# Editing a minibinder against a sea star protein

An arginine reaches out from a loop on the target, and both main contact helices of the starting binder meet it. To one side lie strands bearing tyrosines and an isoleucine; to the other, a helix presents a phenylalanine. The target is contactin-associated protein like 5-1-like from the sea star Asterias, possibly just one domain of it, and the binder has 93 residues.

Target sequence: MTNIPPTISGQVIAVDSDPYDVNINYSIPMEQITSLIDQSTKCYQILTAECKNAKIYDGENQLAWWVSRDGARMPNWGGATTIKGCFCYATDNCVSGNRCNCGANVRASDGGRMDDRTKLPVSALHFGSAAPPKEMSYRIENLMCYTQVP

Starting binder: MSAFELYVELKARAAIEKLESGGDISASEFFFIFDYLLDTDQFDLALELAEAFERAARKKYGGGVYADMFEMAKIQIAEAMREHRRRRRRRRQ

In silico complex, binder last:
Amino acid sequence: MTNIPPTISGQVIAVDSDPYDVNINYSIPMEQITSLIDQSTKCYQILTAECKNAKIYDGENQLAWWVSRDGARMPNWGGATTIKGCFCYATDNCVSGNRCNCGANVRASDGGRMDDRTKLPVSALHFGSAAPPKEMSYRIENLMCYTQVP
Amino acid sequence: MSAFELYVELKARAAIEKLESGGDISASEFFFIFDYLLDTDQFDLALELAEAFERAARKKYGGGVYADMFEMAKIQIAEAMREHRRRRRRRRQ
């Protein structure tokens, strides 16, 4: 078991500007992280957002996203990279009509684990329409990798 | 039961006890134990851990994403059970 914490690991951070962009920094170079992932059988990282009136998706329009290690804007917020939406969308359980729980006029949350080793770790986050008086905060956890179960 | 299977069981039961006594584990720690339980075909214990985690997380953070994580855990258990059955059928052929 290996974990690689981002410098803000576990912190709840409020989105306070529109747009909001942040690089996710790690304590070791990306080349070393890539090597770890390549040697691992599984890797995942958990990203969550908590919101009121702030959207991740507005219909099909993506307003917030994470950025892959290679700089790609990713369509999913939690779950498989094939999801064009938040994790709740894959299970048809979203509380809003916006491919996500976020965007309703109630406190909601979106996210979960992402486990595509070819896209991890999260290198950056973007929020396009989440600043006050809307409410949005996020929490990113460690990259978790393991090689072989003995 | 192998030594590794026992290790994973003990780790899961310790995590459940911690959660039921008001303690906390991170979502990352939950999924790490959960994945080992699935890899060792311990599906009932995986469900028990997921239920304990969801209850504890709901109490601390509210619903939403943690309910979604629990729903995915159930789906992943079902998928792992189907894969387990397929492995057994292939061995019989």
């Amino acid at each position: 078991m290996t974990n690689i914490p981002p410098t803000i690991s576990g912190q709840v951070i409020a989105v306070d500007s529109d747009p909001y962009d942040v690089n996710i920094n790690y304590s070791i170079p990306m080349e070393q992280i890539t090597s770890l992932i390549d040697q691992s059988t599984k890797c995942y990282q958990i990203l969550t957002a908590e919101c009121k009136n702030a959207k991740i998706y507005d219909g099909e329009n993506q307003l917030a996203w994470w950025v892959s290690r290679d700089g790609a804007r990713m369509p999913n917020w939690g779950g498989a990279t094939t999801i064009k939406g938040c994790f709740c969308y894959a299970t048809d359980n979203c509380v809003s009509g916006n491919r996500c729980n976020c965007g309703a006029n109630v406190r909601a949350s979106d996210g979960g684990r992402m486990d595509d080793r070819t896209k991890l770790p999260v290198s950056a986050l973007h929020f396009g329409s989440a600043a006050p008086p809307k409410e949005m905060s996020y929490r990113i956890e460690n990259l978790m990798c393991y090689t072989q179960v003995p | 039961m192998s030594a590794f299977e026992l290790y994973v069981e003990l780790k899961a039961r310790a995590a459940i006890e911690k959660l039921e006594s008001g303690g906390d584990i991170s979502a990352s720690e939950f999924f790490f134990i959960f994945d080992y339980l699935l890899d060792t075909d311990q599906f009932d214990l995986a469900l028990e851990l997921a239920e304990a985690f969801e209850r504890a997380a709901r109490k601390k953070y509210g619903g939403g994403v943690y309910a979604d994580m629990f729903e995915m855990a159930k789906i992943q258990i079902a998928e792992a059970m189907r894969e387990h059955r397929r492995r057994r059928r292939r061995r019989r052929q």

All structures and binding outcomes here come from computation, not measurement.

The arginine is the target's Arg113. The binder's helix 2 lies along the strands, while its helix 4 reaches the target's Phe87. Each trial edits the best binder so far, called the parent.

## 1. Positions 28, 35 and 68

Serine 28 to histidine, aspartate 35 to glutamate and aspartate 68 to threonine rank far worse than the starting design. The model cannot place this variant reliably. In the parent, Ser28 on helix 2 hydrogen-bonds to the target's Tyr44 and Glu141, and Asp35 forms a salt bridge with its Arg113. On helix 4, Asp68 hydrogen-bonds to the target's Asn101. Such bonds depend on reach and angle, so any of these edits could be responsible.

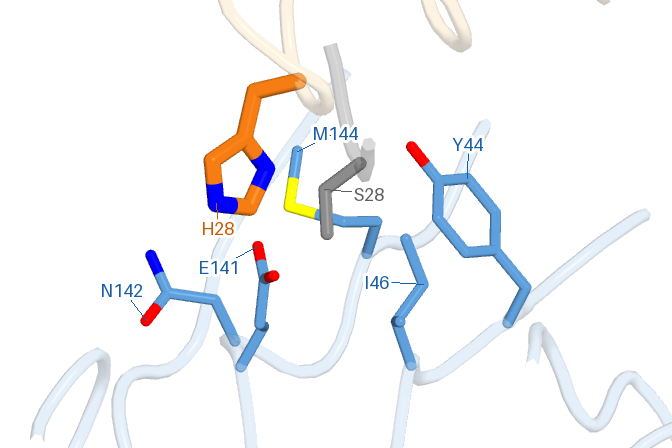
Serine 28 to histidine near the target's Tyr44, Glu141 and Met144, with the old side chain gray, the new one orange and target residues blue. Dashes in these pictures mark polar contacts in a single prediction; some don't hold up in repeat predictions, and the text doesn't count them.

## 2. Positions 28, 32 and 61

With serine 28 to aspartate, phenylalanine 32 to leucine and tyrosine 61 to phenylalanine, predicted binding is sharply reduced. No dependable pose emerges. The parent's Phe32, on helix 2, rests against the target's Met1, while Tyr61 sits in a loop without lasting contact. Asp28 would bring a negative charge beside the target's Glu141, making repulsion a plausible cause.

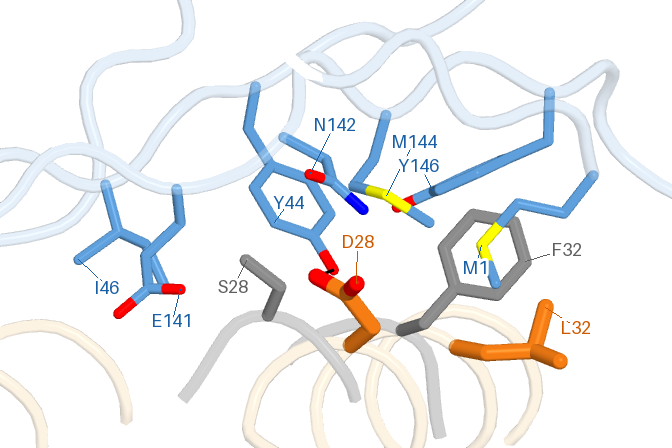
Serine 28 to aspartate and phenylalanine 32 to leucine, with the target's Met1, Tyr44 and Glu141.

## 3. Positions 35, 63 and 69

Aspartate 35 to glutamate, glycine 63 to asparagine and methionine 69 to phenylalanine have a strongly negative predicted effect. Glu35 keeps the bridge to the target's Arg113 and adds one to Lys42, but loses the hydrogen bond to Tyr146. Loop residue 63 still only grazes the target. On helix 4, Phe69 covers the target's Gly111 as well as Gly112. The added contacts do not pay off, perhaps because the larger side chains fit less well.

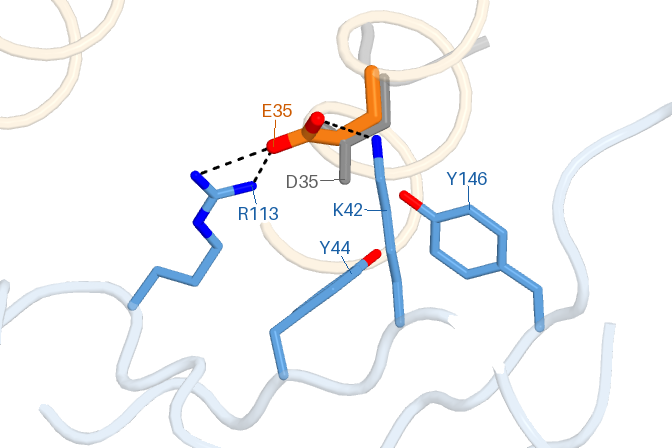
Aspartate 35 to glutamate among the target's Lys42, Arg113 and Tyr146.

## 4. Positions 4, 68 and 72

Combining phenylalanine 4 to alanine, aspartate 68 to glutamine and methionine 72 to arginine leaves a design much less likely to bind, by the model. Its placement is uncertain. The parent's Phe4, on helix 1, touches the target's Val149, and Asp68 and Met72 on helix 4 lie against the target's Phe87. Removing a ring and putting a charge beside a hydrophobic patch could both be costly.

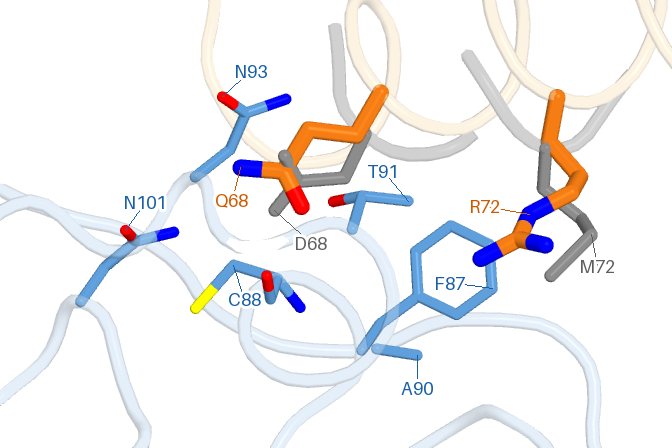
Aspartate 68 to glutamine and methionine 72 to arginine, near the target's Phe87, Cys88 and Asn101.

## 5. Positions 35, 36 and 76

Aspartate 35 to glutamate, tyrosine 36 to arginine and glutamine 76 to aspartate are predicted to destabilize the complex severely. There is no trustworthy pose to inspect. In the parent, Tyr36 on helix 2 leans on the target's Tyr146 and Val149, and Gln76 on helix 4 hydrogen-bonds to its Arg113. The edits remove that aromatic ring and alter the reach of side chains around the target's arginine; either may matter.

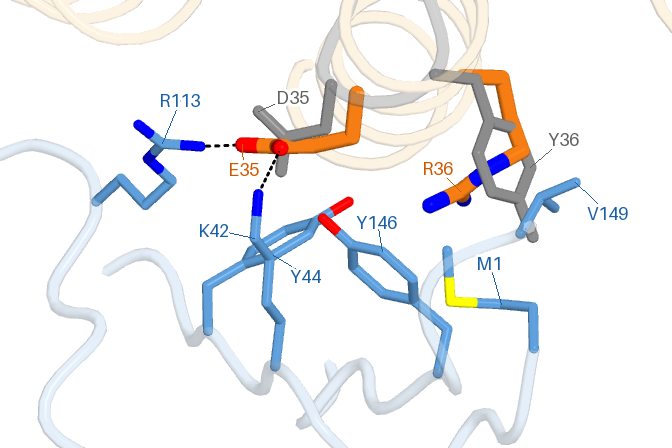
Aspartate 35 to glutamate and tyrosine 36 to arginine, with the target's Arg113, Tyr146 and Val149.

## 6. Positions 26, 27 and 69

After serine 26 to arginine, alanine 27 to glutamate and methionine 69 to alanine, the design ranks far worse. It has no convincing docked position. The parent's Ser26, in a loop, brushes the target's Glu141, and Ala27 on helix 2 sits against its Ile46. Glu27 would put a charge on that hydrophobic spot, while Ala69 would probably give up methionine's cover of the target's Gly112.

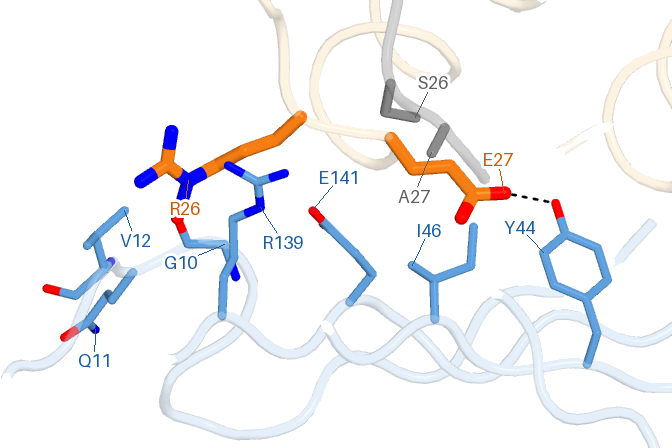
Alanine 27 to glutamate and serine 26 to arginine, near the target's Ile46, Arg139 and Glu141.

## 7. Positions 32, 61 and 71

Phenylalanine 32 to tyrosine, tyrosine 61 to phenylalanine and glutamate 71 to asparagine leave predicted binding essentially unchanged. Tyr32 adds a hydrogen bond to the backbone of the target's Met1 and packing with Met144 and Tyr146, without evident net benefit. Phe61 stays off the interface, and residue 71 on helix 4 still just skims the target's Asn93.

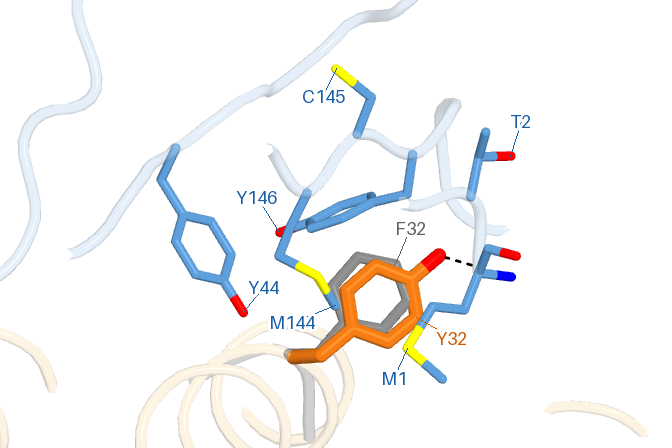
Phenylalanine 32 to tyrosine beside the target's Met1, Met144 and Tyr146.

## 8. Positions 27, 36 and 39

For alanine 27 to arginine, tyrosine 36 to glutamate and aspartate 39 to alanine, the predicted effect is heavily negative. The model settles on no reliable arrangement. All these edits fall on helix 2: charges replace the groups touching the target's Ile46 and Tyr146, and Ala39 cannot keep the salt bridge to its Lys42. Their separate costs are unknown.

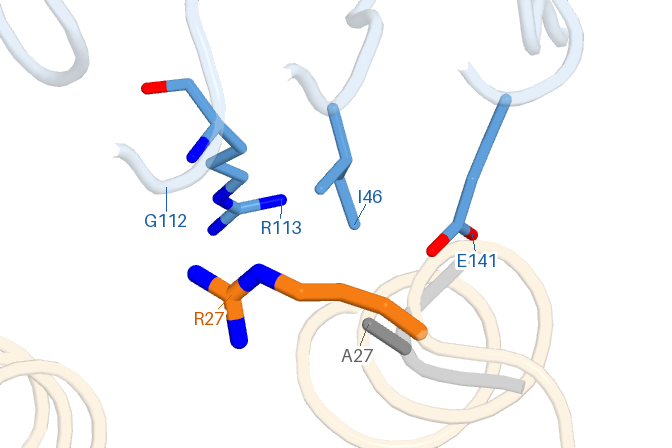
Alanine 27 to arginine, with the variant laid onto the parent's pose near the target's Ile46 and Glu141.

## 9. Positions 27, 68 and 71

Alanine 27 to isoleucine, aspartate 68 to glycine and glutamate 71 to lysine greatly reduce predicted binding. Ile27 now meets the target's Glu141 as well as Ile46, but neighboring Ser28 loses its hydrogen bonds to Glu141, possibly through crowding. Gly68 gives up the bond to the target's Asn101 and most of the packing at Phe87 and Cys88, and may also loosen helix 4. Lys71 gains contact with the target's Asn93, while the binder's Val65 loses touch with the target's Asp110.

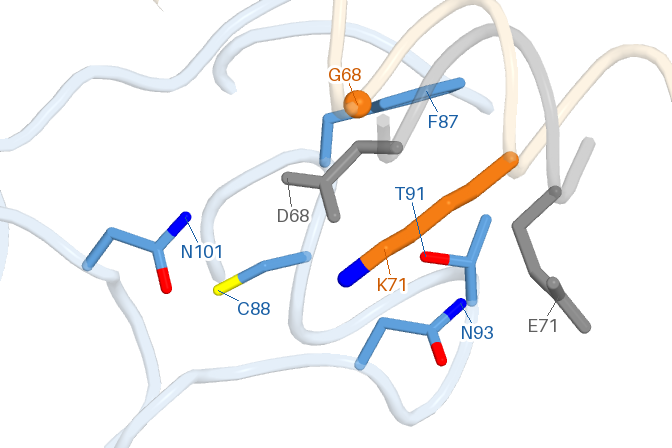
Aspartate 68 to glycine and glutamate 71 to lysine, with the target's Phe87, Asn93 and Asn101.

## 10. Positions 4, 27 and 71

The variant with phenylalanine 4 to tyrosine, alanine 27 to methionine and glutamate 71 to glutamine ranks worse. Tyr4 still touches the target's Val149, Met27 its Ile46, and Gln71 faintly its Asn93, so the contacts do not explain the drop. Methionine may simply be too long for position 27.

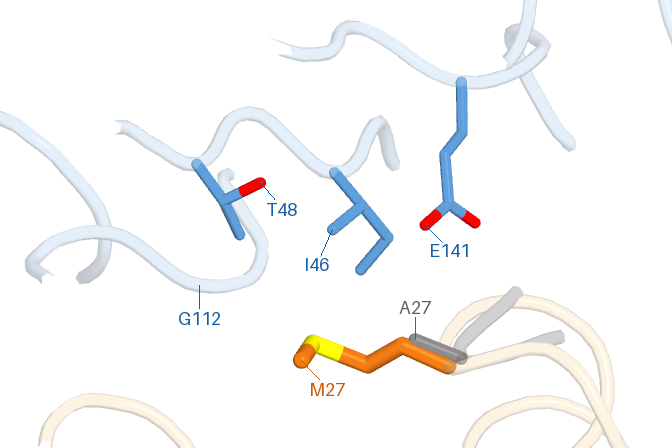
Alanine 27 to methionine near the target's Ile46 and Glu141.

## 11. Positions 24 and 32

Aspartate 24 to glutamate and phenylalanine 32 to leucine improve predicted binding. Loop residue 24 has no stable contact before or after. Leu32 keeps the packing against the target's Met1 and the backbone hydrogen bond with Tyr44, and also reaches Tyr146. Its branched shape may fit this hydrophobic patch better, though the edits were not separated here. The result also points to Asp28 as the likely problem in trial 2. Both edits enter the parent.

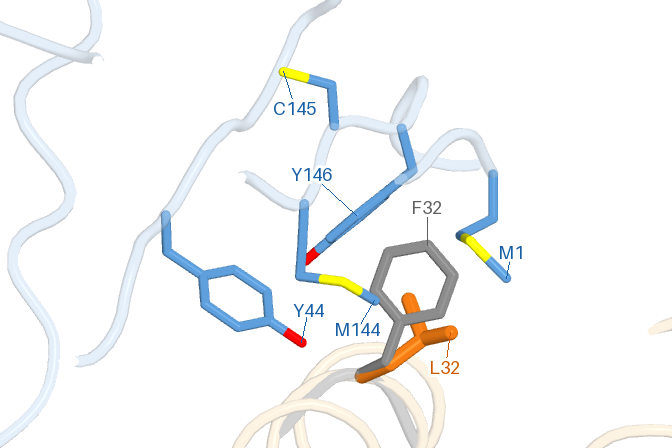
Phenylalanine 32 to leucine among the target's Met1, Tyr44 and Tyr146.

## 12. Positions 26, 71 and 76

Serine 26 to leucine, glutamate 71 to valine and glutamine 76 to glutamate are predicted to stabilize the complex. Leu26 remains peripheral, but Val71 trades a glancing contact for packing on the target's Thr91. Glu76 turns a hydrogen bond with the target's Arg113 into a salt bridge. Elsewhere, the binder's Ser28 packs against the target's Glu141, and its Asp39 loses the bridge to the target's Lys42. Either helix 4 edit could explain the gain, and the whole set carries forward.

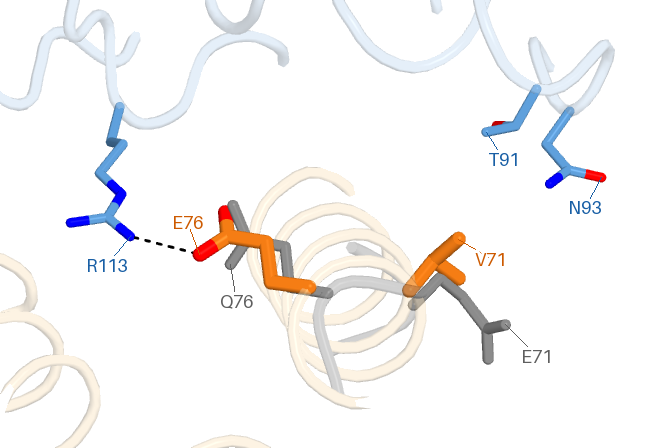
Glutamine 76 to glutamate and glutamate 71 to valine, with the target's Thr91, Asn93 and Arg113.

## 13. Positions 12, 39 and 72

Alanine 12 to glycine, aspartate 39 to glutamate and methionine 72 to arginine make the design less likely to bind, by the model. Glu39 preserves the hydrogen bond that Asp39 now makes to the target's Gln148. Arg72 stays on the target's Phe87, forms a salt bridge with Asp115 and bonds to the backbone of Arg113, but comes close to that arginine's positive charge. Repulsion may outweigh the gains, or Gly12, away from the interface, may weaken helix 1.

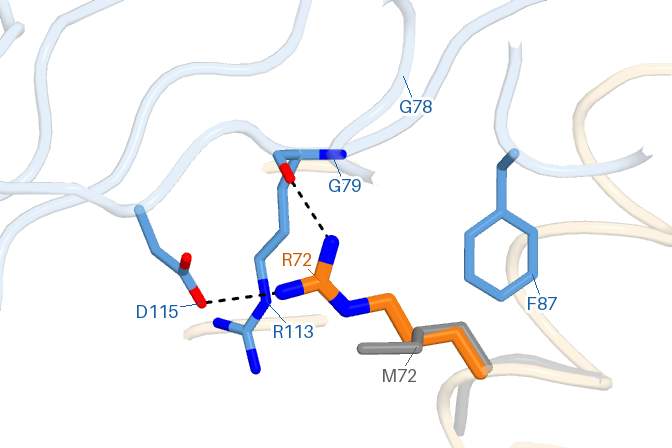
Methionine 72 to arginine near the target's Phe87, Arg113 and Asp115.

## 14. Positions 27, 36 and 65

Predicted binding is much reduced by alanine 27 to glycine, tyrosine 36 to phenylalanine and valine 65 to aspartate. Phe36 stays against the target's Tyr146, but Gly27 nearly loses Ile46. On helix 4, Val65 had nestled against the target's Thr48 and Ser109 through Gly111, with a backbone hydrogen bond to Ser109. Asp65 makes only fleeting contacts, suggesting that a negative charge suits this spot beside the target's Asp110 poorly.

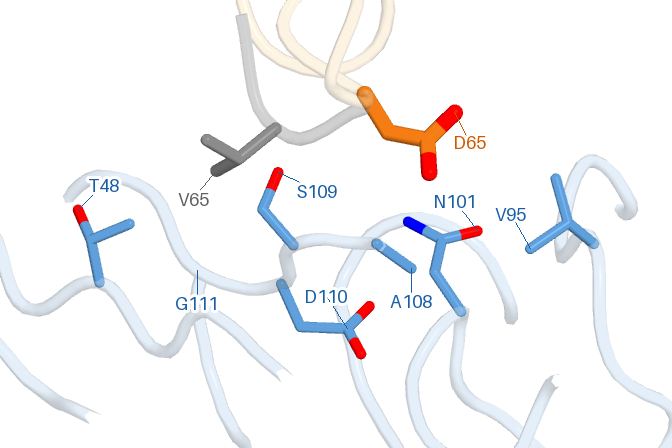
Valine 65 to aspartate, with the target's Thr48, Ser109, Asp110 and Gly111.

## 15. Positions 27, 36 and 76

Alanine 27 to proline, tyrosine 36 to phenylalanine and glutamate 76 to methionine have a positive predicted effect. Pro27 touches the target's Ile46 and Glu141, and its compact ring may steady the start of helix 2. Phe36 keeps its place on the target's Tyr146. Met76 packs along the target's Arg113, so the earlier salt bridge appears dispensable.

Elsewhere, the binder's Val65 gains a backbone-to-backbone hydrogen bond with the target's Ser109, and Tyr66 bonds to the target's Arg139, while Ser28 leaves the target's Met144. The edits share the credit and become part of the parent.

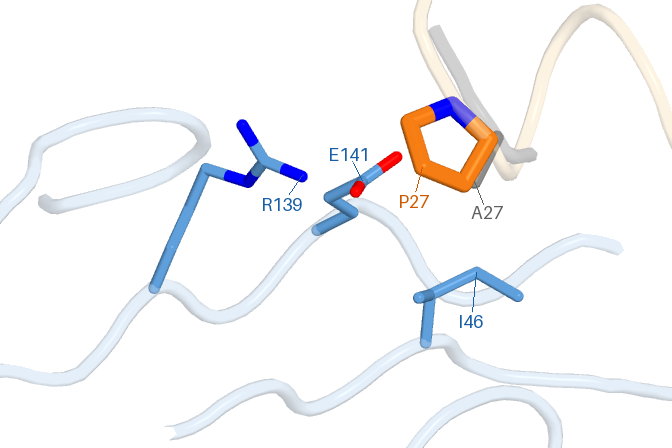
Alanine 27 to proline beside the target's Ile46, Arg139 and Glu141.

## 16. Positions 31 and 36

Phenylalanine 31 to tyrosine with phenylalanine 36 to leucine ranks far worse. On helix 2, Tyr31 still lies against the target's Tyr44, Ile46 and Arg113, where its added hydroxyl may be hard to accommodate. Leu36 loses the target's Tyr146. The binder's Phe4 and Asp39 regain their contacts with the target's Val149 and Lys42, which does not compensate.

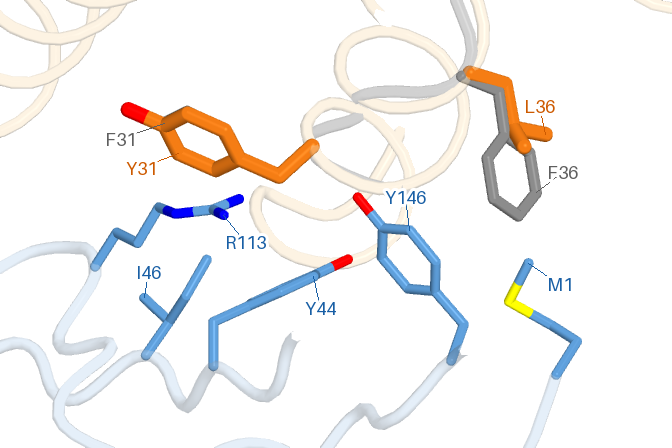
Phenylalanine 31 to tyrosine and phenylalanine 36 to leucine, with the target's Tyr44, Ile46, Arg113 and Tyr146.

## 17. Positions 35, 36 and 64

Aspartate 35 to glutamate, phenylalanine 36 to methionine and glycine 64 to glutamine are predicted to destabilize the complex greatly. The binder shifts. Glu35 holds the target's Arg113 and touches Tyr44, but both it and Met36 lose Tyr146. Gln64, on helix 4, only brushes the target. Asp39 switches from the target's Gln148 to Tyr146, and Val65 loses its backbone pairing with the target's Ser109. The longer side chains may be pushing the helices out of position.

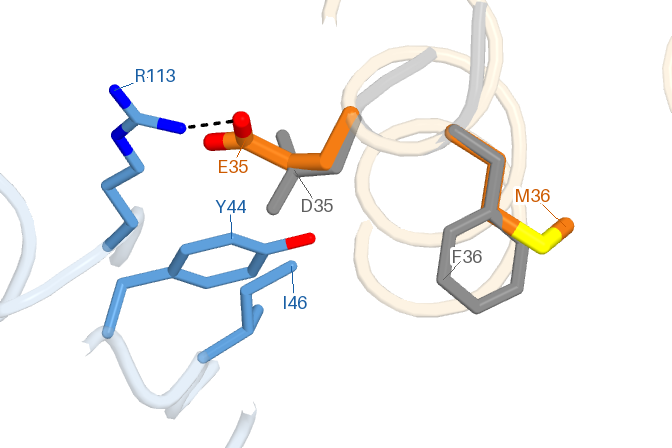
Aspartate 35 to glutamate and phenylalanine 36 to methionine, with the parent laid onto the new pose near the target's Tyr44 and Arg113.

## 18. Positions 36 and 72

With phenylalanine 36 to leucine and methionine 72 to glutamine, predicted binding is reduced. Leu36 again fails to hold the target's Tyr146. Gln72 keeps methionine's packing against the target's Phe87 and Arg113 and adds a hydrogen bond to that arginine's backbone, while Val65 loses its backbone pairing with the target's Ser109. The drop is smaller than in trial 16, suggesting that Tyr31 is more costly than Gln72.

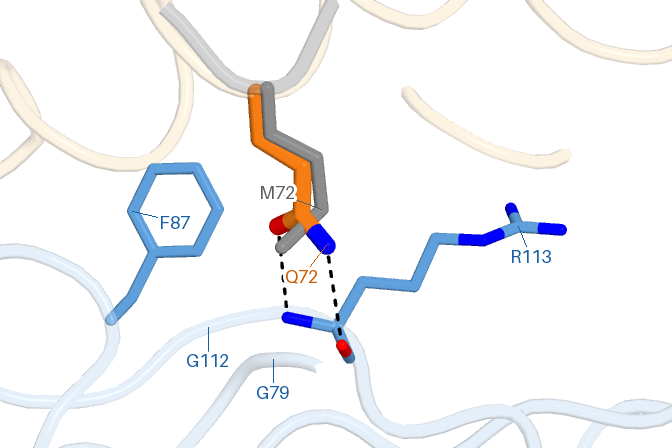
Methionine 72 to glutamine beside the target's Phe87 and Arg113.

## What the predictions favor

The best design comes from trial 15. It ranks far better than the start, has a confidently modelled interface, and carries the new residues Glu24, Leu26, Pro27, Leu32, Phe36, Val71 and Met76.

Final binder: MSAFELYVELKARAAIEKLESGGEILPSEFFLIFDFLLDTDQFDLALELAEAFERAARKKYGGGVYADMFVMAKIMIAEAMREHRRRRRRRRQ

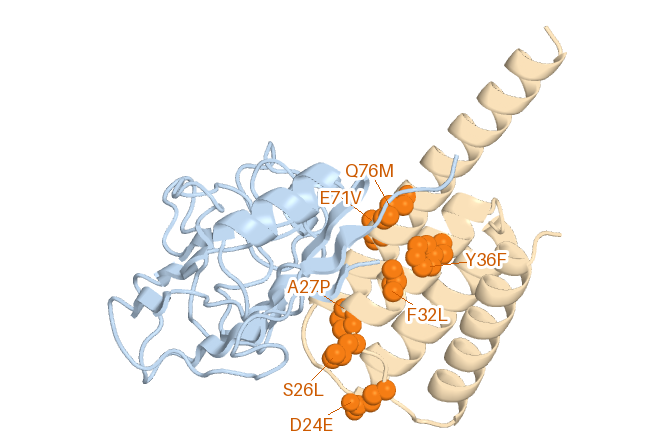
The final complex, with the target pale blue, the binder pale orange and side chains that differ from the start as orange spheres.

Because edits came in groups, each preference is an inference. On helix 2, the predictions favor compact proline at 27 against the target's Ile46, serine at 28 bonding to its Glu141, phenylalanine at 31 beside its Tyr44 and leucine at 32 against its Met1. Aspartate at 35 links the target's Arg113 and Tyr146, and an aromatic ring at 36 covers that tyrosine.

On helix 4, they favor valine at 65 by the target's Ser109, aspartate at 68 bonding to its Asn101, and hydrophobic side chains at 69, 71, 72 and 76, spread across its Gly112, Thr91, Phe87 and Arg113.

The predictions argue against long or charged residues at 27, replacing Ser28, lengthening Asp35, losing the ring at 36, putting aspartate at 65 or making 72 polar. Close-fitting shapes seem to count for more here than extra salt bridges.